Designing a minibinder against a class F sortase: what each swap does at the interface

The target is a class F sortase from a Chloroflexota bacterium, possibly only one domain of the full sequence. Sortases are enzymes that typically attach proteins to the bacterial cell surface. The binder is a 94-residue minibinder. Everything here is computed: the structures are models, and every effect on binding comes from scoring the interface in a predicted complex, so nothing has been measured.

Target sequence: MAERYRAARRRFLRAAVATVAGIGLAGPWMAWAEDEPVDPSATTPPTEPEPERDTVTEVAGPPVFTPSGVPPMALAIPSLGVDARITGVGQDEEGAMAAPTNPDEVAWYTLGPGMGVGGNVVFAGHIDWGGRLRVFSRLHTLDAGDAVLVVDAAGNGYQYVIEWSRWVRADGAPVEEIFAQSSAPTLTLITCGGEYRPETREYLDRLIVRARGA

Starting binder sequence: MKFTLDQVKISEIEFKSDDEIKVKALFFDDDGDYYVVPIRFNVEVDDENDSFIVSIPKKKGIEVILKENFGISIDELVEKVKEALEKIIEEEEQ

Predicted starting complex, target first:
Amino acid sequence: MAERYRAARRRFLRAAVATVAGIGLAGPWMAWAEDEPVDPSATTPPTEPEPERDTVTEVAGPPVFTPSGVPPMALAIPSLGVDARITGVGQDEEGAMAAPTNPDEVAWYTLGPGMGVGGNVVFAGHIDWGGRLRVFSRLHTLDAGDAVLVVDAAGNGYQYVIEWSRWVRADGAPVEEIFAQSSAPTLTLITCGGEYRPETREYLDRLIVRARGA
Amino acid sequence: MKFTLDQVKISEIEFKSDDEIKVKALFFDDDGDYYVVPIRFNVEVDDENDSFIVSIPKKKGIEVILKENFGISIDELVEKVKEALEKIIEEEEQ
Repeated sequence: MAERYRAARRRFLRAAVATVAGIGLAGPWMAWAEDEPVDPSATTPPTEPEPERDTVTEVAGPPVFTPSGVPPMALAIPSLGVDARITGVGQDEEGAMAAPTNPDEVAWYTLGPGMGVGGNVVFAGHIDWGGRLRVFSRLHTLDAGDAVLVVDAAGNGYQYVIEWSRWVRADGAPVEEIFAQSSAPTLTLITCGGEYRPETREYLDRLIVRARGA
Repeated sequence: MKFTLDQVKISEIEFKSDDEIKVKALFFDDDGDYYVVPIRFNVEVDDENDSFIVSIPKKKGIEVILKENFGISIDELVEKVKEALEKIIEEEEQ
């Protein structure tokens, strides 16, 4: 076993991923689960989704809270080399969290908690835009325990540690879980996909990453 | 959230260095959806027993993440990881 393990280690050490046989997985994470980035520029921008107006309306998009805490100003993820400005966003015309208009910035949901008051602070960012990888392109490569750092408008710093991630369908996102409030300080990261072509099925999903205050 | 051990699967193992692996632990809920917890483990070769030893993650707070989010101990997960490594090694010989 010892030498057999060493042989397997040598074979896979150059960043190859060994898949465990007998795991029945379906979904987009297979395209994003490898350490190798998928090149989204190989496809045309995604087509606009069909309207699921009743589904989006019934879930009502994110909850609306009384403004609280200090607005966040910058977000960093050292393990990914992310260092981005934060811009506040509310809800779009469909009642969903609006996407960041600058693809290199992180969006903060302004109708939820800010910094320093506990609860679940929610951020969104693009995977790609204009044929280039953007601020949250490598979010799927995070390890549990990796740091997320936030600086607020008053200059205070906050640290969170990554706990888990989950792929969800964009047209059926579990809004109640994503925006759930907690007595423990909580941070949520969401990828915002760009346009895509249906033939490749890229960007039908969102990655949700949860972190806990350290 | 509380998961039983049979709801936990190891999907992928990445060999990061001579003594470190990264695994994706999947925690399946009752609806068949799952959470991904990407964790690094140490692996030491035990030549005396012709085996290998999978040990506790080096990153702070992993035990808390597993217990508080999923109700799974680190020892339970280590056993799953060892089983997955043995399966990969056996499959590579076929």

The site has two main parts. One is the target's N-terminal segment, largely helical, with basic residues (R4, R6, R9, R11) alongside Y5 and F12. The other combines a loop around D143 with a neighbouring strand that includes E163, W164, S165 and R166. In the starting model, binder strand 3 runs along the second part: its V36 pairs backbone to backbone with target S165, and its Y35 packs on W164, R166 and E177. Binder strand 4 and helix 2 meet the N-terminal segment, while helix 1 reaches E163, W164 and R212. Each variant below is compared with the baseline, meaning the best design so far.

The first variant carries K22->R on strand 2 and V36->I on strand 3. The binder bearing both swaps is predicted to outperform the baseline. K22 makes a salt bridge with target D143 and a side-chain H-bond to the backbone of T141. R22 keeps the salt bridge, though the T141 bond is absent from this model. I36 keeps the backbone pairing with S165. Arginine preserves the positive charge facing D143, which probably suits this acidic spot, but the contacts don't explain the gain or divide it between the swaps. Both are carried forward.

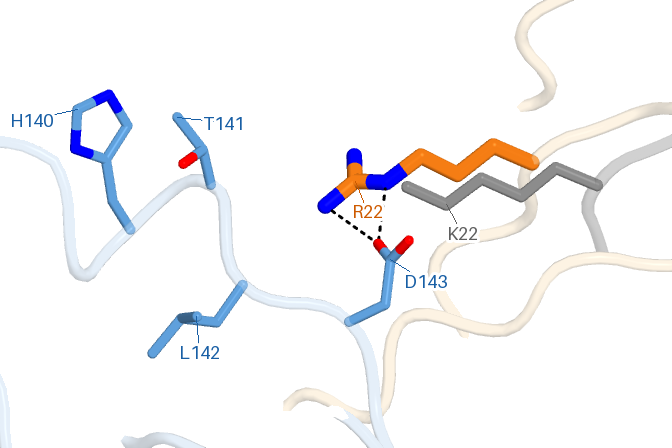
Close-up of K22->R, with the old side chain in gray, the new one in orange and target residues H140, T141, L142 and D143 in blue. Only one of the repeated predictions is pictured each time, with dashes for its possible hydrogen bonds; the discussion ignores those that don't recur across predictions.

Next come I36->Q on strand 3 and N69->E on helix 1. Predicted affinity for this double variant stays about the same. Q36 keeps the backbone pairing with target S165 and adds a side-chain H-bond to that residue. At the other position, N69 H-bonds to target E163, while E69 packs near it with a like charge. A gain at one position may be offsetting a cost at the other, but the pair can't show that. The baseline keeps I36 and N69.

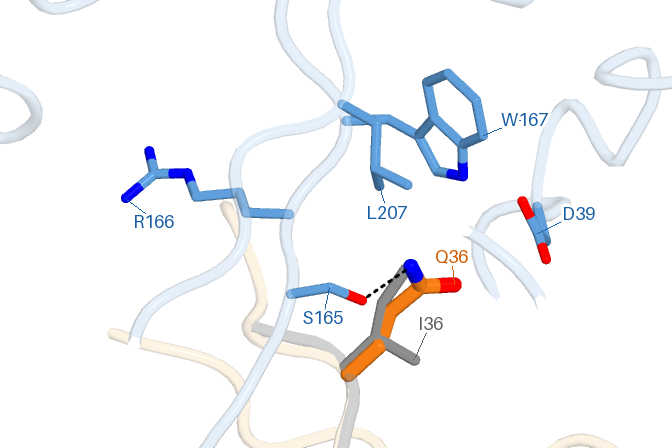
Close-up of I36->Q, with target residues D39, S165, R166, W167 and L207.

The binder is now changed by E92->V, near the end of helix 2. What follows for predicted binding is no clear net effect. E92 packs on target A8, R11 and F12; V92 still packs on A8 and R11 but loses F12. Valine gives up a negative charge beside a basic residue, yet it is nonpolar and can still pack there, which may be why little changes. The baseline stands.

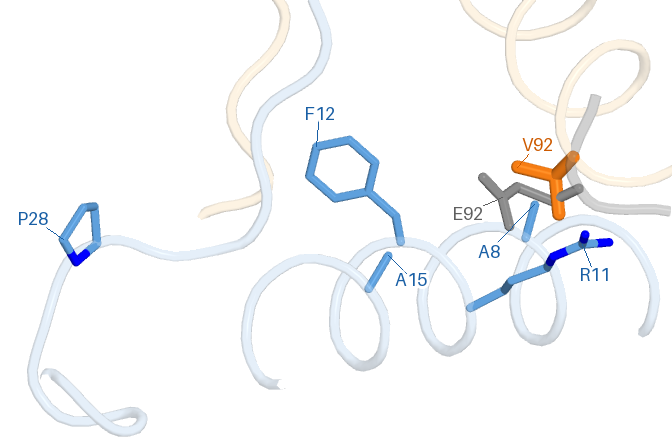
Close-up of E92->V, with target residues A8, R11, F12, A15 and P28.

Two neighbours on strand 3 change together: Y35->W and I36->E. Checked in silico, the pair looks like a binder downgrade. Y35 packs on target W164, R166 and E177 and H-bonds to the latter two. W35 still packs on W164 and R166, but both H-bonds and the E177 contact are gone. E36 retains the backbone pairing with S165, and R22 gains a side-chain H-bond to the backbone of H140. The lost polar contacts at position 35 are a plausible reason for the drop, although the glutamate may contribute too. Neither swap is kept.

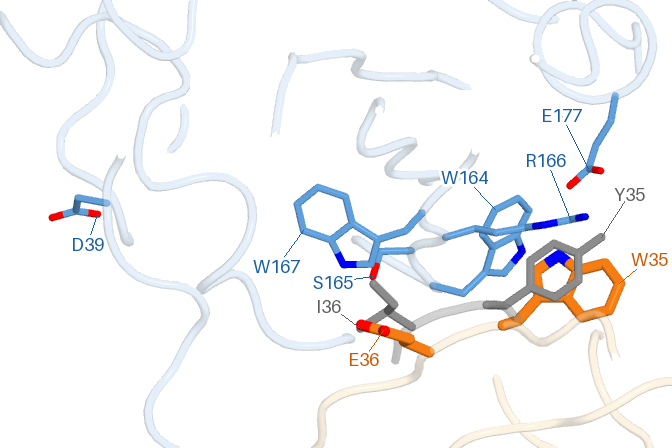
Close-up of Y35->W and I36->E, with target residues D39, W164, S165, R166, W167 and E177.

This variant pairs F52->W on strand 4 with E68->I on helix 1. Its recognition of the target is predicted to be poorer. F52 packs on target M1 and Y5, whereas W52 packs only on Y5. E68 forms a salt bridge with R212, and I68 has just a marginal contact there, since isoleucine carries no charge to offer an arginine. New packing by binder K9 on target I23 and binder A84 on target V20 doesn't make up the difference. Either swap could be responsible, so the baseline keeps F52 and E68.

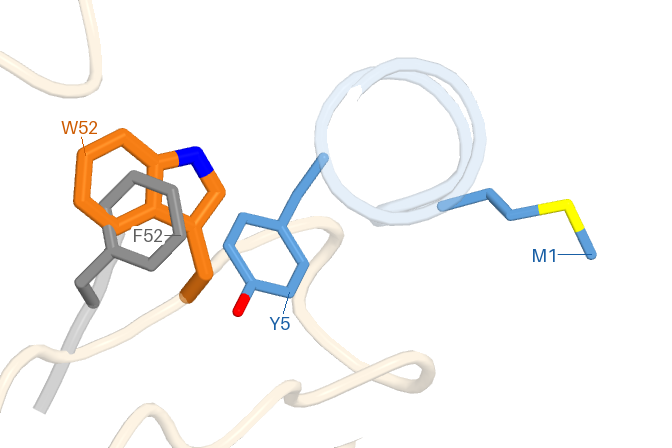
Close-up of F52->W, with target residues M1 and Y5.

Here a single swap, P38->N, sits on strand 3. In silico, it should raise affinity for the target. P38 packs on target D143 and shares a backbone-backbone H-bond with A144. N38 keeps both contacts and adds a side-chain H-bond to the backbone of L142. Elsewhere, N69 gains an H-bond to W164 and L85 packs on Y5. The likely reason is that asparagine has a polar side chain that can bond to the loop, while proline's cannot. N38 joins the baseline.

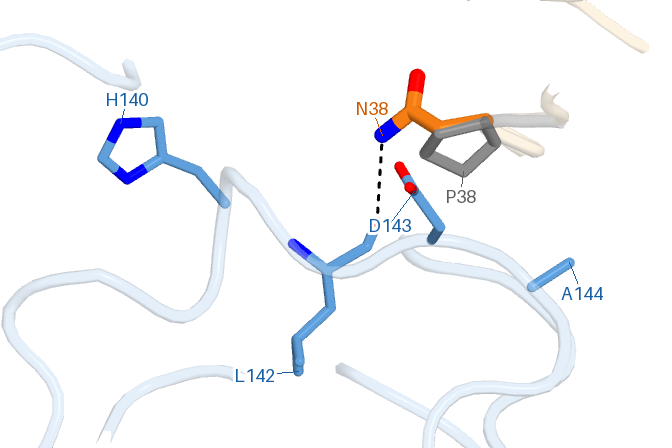
Close-up of P38->N, with target residues H140, L142, D143 and A144.

The next variant combines S11->A on strand 1 with D18->E in the loop that follows. The binder bearing both is predicted to perform much like the baseline. At position 11, the backbone pairing moves from target E34 to target V20. D18 packs on target R9, forms a salt bridge with it and bonds to it through its backbone; in this model E18 keeps only the backbone bond. The contacts look thinner, and they don't explain why the prediction holds steady. The baseline is unchanged.

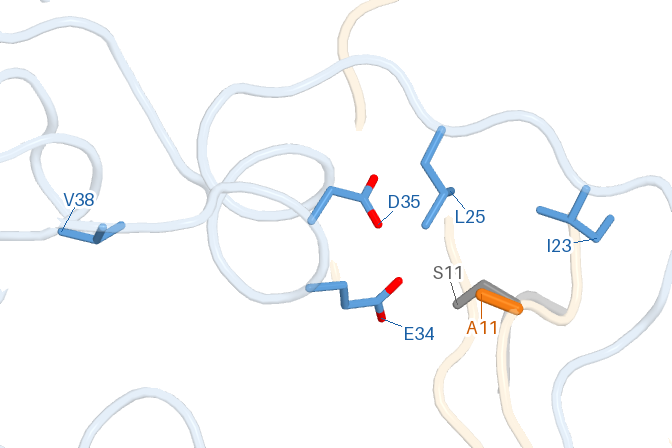
Close-up of S11->A, with target residues I23, L25, E34, D35 and V38.

D18->E is then tried by itself. Predicted affinity for this variant stays about the same. This time E18 keeps everything D18 has with target R9: the backbone H-bond, the packing and the salt bridge. A backbone H-bond from E92 to R11 drops out elsewhere. Glutamate carries the same negative charge as aspartate, so it is a reasonable stand-in beside an arginine. D18 stays in the baseline.

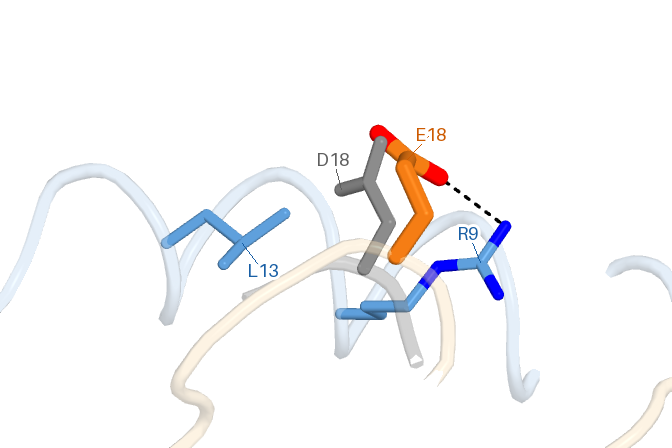
Close-up of D18->E, with target residues R9 and L13.

The binder is changed by S51->F on strand 4 and E93->V on helix 2. What follows for predicted binding is, again, no clear net effect. Position 51 only grazes target M1 and A2, with either serine or phenylalanine. E93 packs on target R4 and forms a salt bridge with it, and V93 has no lasting contact with the target. The backbone bond from E92 to R11 is also missing. This suggests the R4 salt bridge adds little to the prediction, though a compensating effect from F51 can't be excluded. Neither swap is kept.

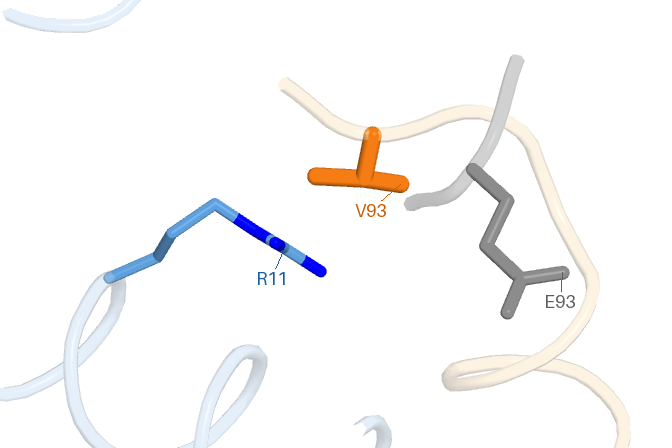
Close-up of E93->V, with the old binder laid onto the new pose and target residue R11 drawn.

S11->A now appears without a partner. Checked in silico, it looks like a wash. The backbone pairing again moves from target E34 to V20, and the backbone bond from E92 to R11 is lost. Position 11 meets the target through its backbone, which may be why removing serine's hydroxyl matters little. S11 remains.

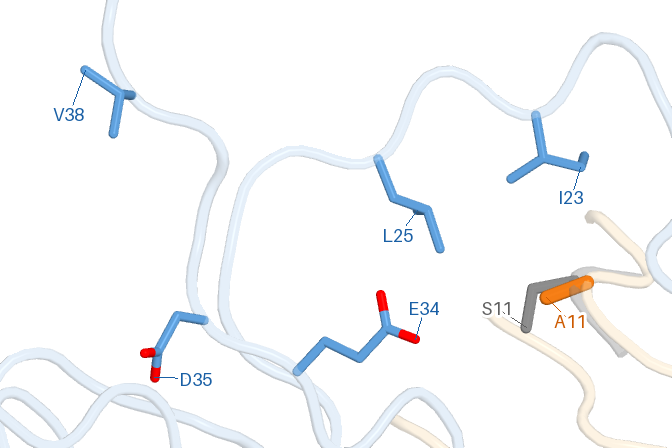
Close-up of S11->A, with target residues I23, L25, E34, D35 and V38.

Two loop acids are replaced together: D18->F and D47->A. Recognition of the target is predicted to be essentially intact. F18 keeps the backbone H-bond to target R9 and still packs on it, but the salt bridge goes. A47 loses D47's salt bridge with target R6 and touches nothing steadily. L85 also stops packing on Y5. Two salt bridges vanish without a clear penalty, so these charges may count for little in the prediction. The baseline keeps both aspartates.

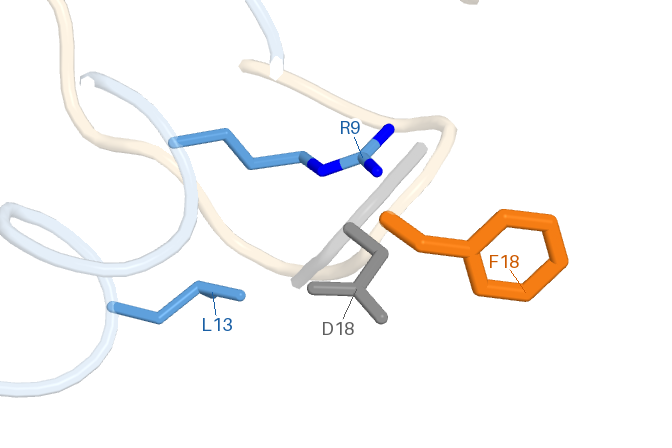
Close-up of D18->F, with target residues R9 and L13.

E93->L returns to helix 2 as a lone swap. In silico, it should not noticeably alter affinity for the target. E93's packing and salt bridge with target R4 both disappear, and L93 makes no steady contact in their place. With no partner swap to compensate, this supports the idea that the R4 salt bridge contributes little here. E93 stays in the baseline.

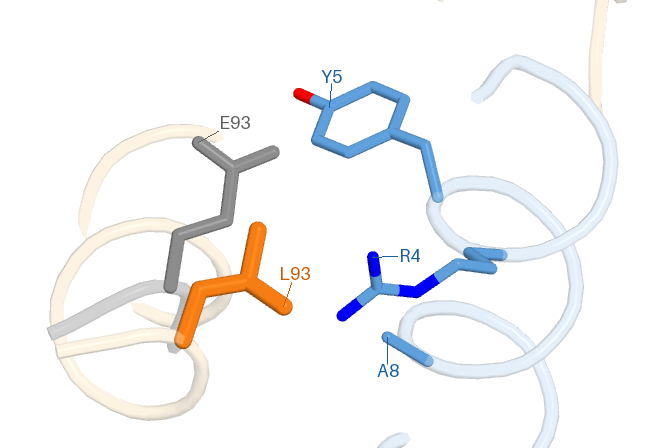
Close-up of E93->L, with target residues R4, Y5 and A8.

On helix 1, the swap is E68->D. The binder bearing it is predicted to perform about as well as the baseline. D68 keeps the salt bridge with target R212, as might be expected when the negative charge is preserved on a slightly shorter side chain. E68 is retained.

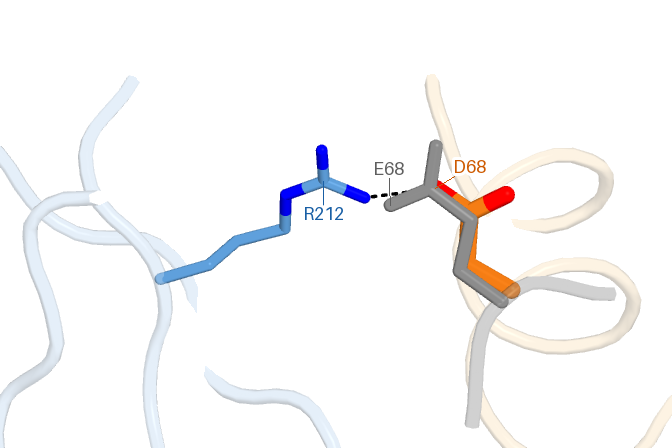
Close-up of E68->D, with target residue R212.

This variant joins K16->V on strand 1 with I88->K on helix 2. Predicted affinity stays about the same, even though the binder's modelled pose shifts. Position 16 is peripheral: K16 lightly touches target P28, and V16 lightly touches L13. I88 packs on target F12 and W32, while K88 has no steady contact. E92 also loses its packing on F12 and its backbone bond to R11. Losing a nonpolar contact with two aromatic residues would ordinarily look costly, and the contacts don't explain why it isn't here. The baseline keeps K16 and I88.

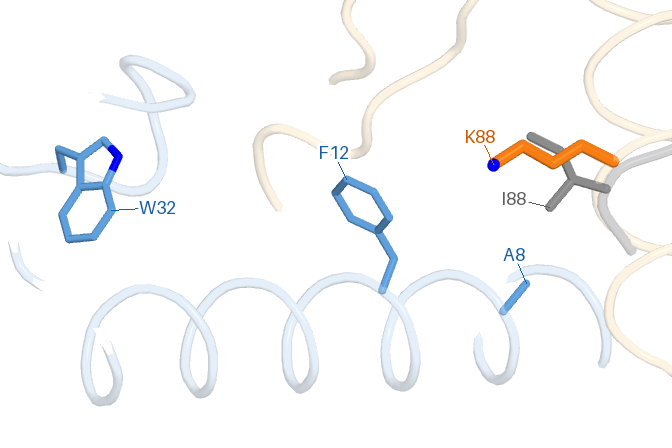
Close-up of I88->K, with target residues A8, F12 and W32.

The binder is changed by D50->F on strand 4. What follows for predicted binding is severe impairment. D50's side chain H-bonds to the backbone of target M1 and A2, and the residue also packs on M1. With F50, the model no longer settles on a trustworthy arrangement of the two chains, so there are no new contacts worth reading. Phenylalanine is bulkier and cannot make aspartate's side-chain H-bonds, which is the likely problem. D50 stays.

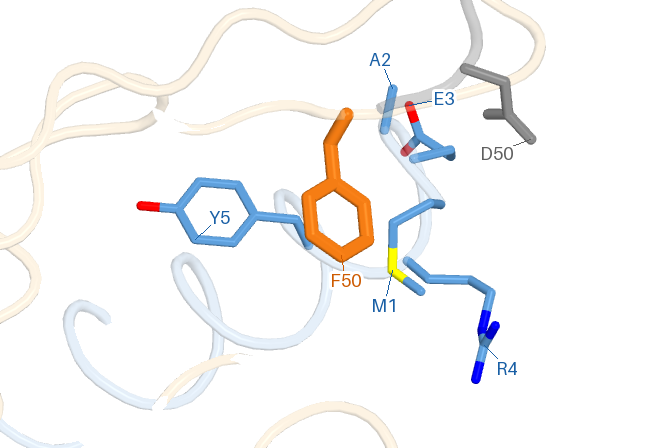
Close-up of D50->F, with the variant laid onto the earlier design's pose and target residues M1, A2, E3, R4 and Y5.

The best design overall is therefore the starting binder with K22->R, V36->I and P38->N. It is predicted to be far better than the start, and its modelled interface is confident. In this final model, R22 has both the salt bridge with D143 and a side-chain H-bond to the backbone of T141.

Final binder sequence: MKFTLDQVKISEIEFKSDDEIRVKALFFDDDGDYYIVNIRFNVEVDDENDSFIVSIPKKKGIEVILKENFGISIDELVEKVKEALEKIIEEEEQ

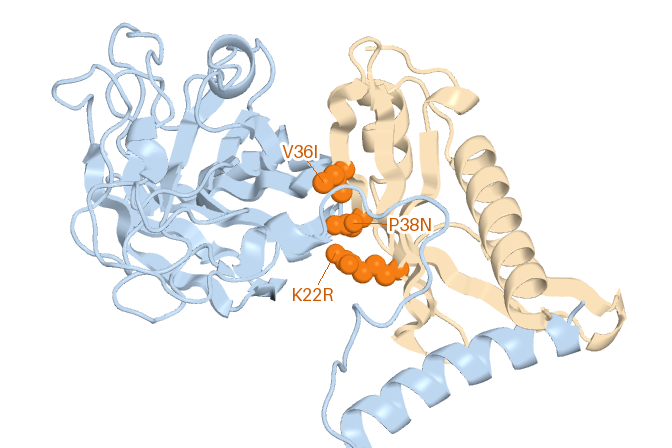
The whole final complex, with the target in pale blue, the binder in pale orange and the side chains that differ from the start shown as orange spheres.

So what does this target want from a binder? The predictions favor, most clearly, an aspartate at position 50, where it can bond to the backbone at the target's N-terminus; avoid a bulky aromatic there. They also favor a small polar side chain at 38, where asparagine reaches the D143 loop and proline cannot. At 22, a positive charge facing D143 fits, with arginine favored only as part of a pair with I36. Position 36 keeps its backbone pairing with S165 whatever the side chain, so isoleucine is a sound choice but not a proven necessity.

Tyrosine at 35 and phenylalanine at 52 are worth keeping, since tryptophan at either position appears in a weaker pair, though neither swap is tested alone. At 68, keep an acid for R212: aspartate works about as well as glutamate, and isoleucine appears only in a losing pair. The acids facing the N-terminal arginines, at 18, 47, 92 and 93, look more forgiving, with the evidence for 47 coming only from a double swap. A salt bridge in the model, then, is not by itself a sign that a position is critical. Whether any of these designs really binds remains to be tested.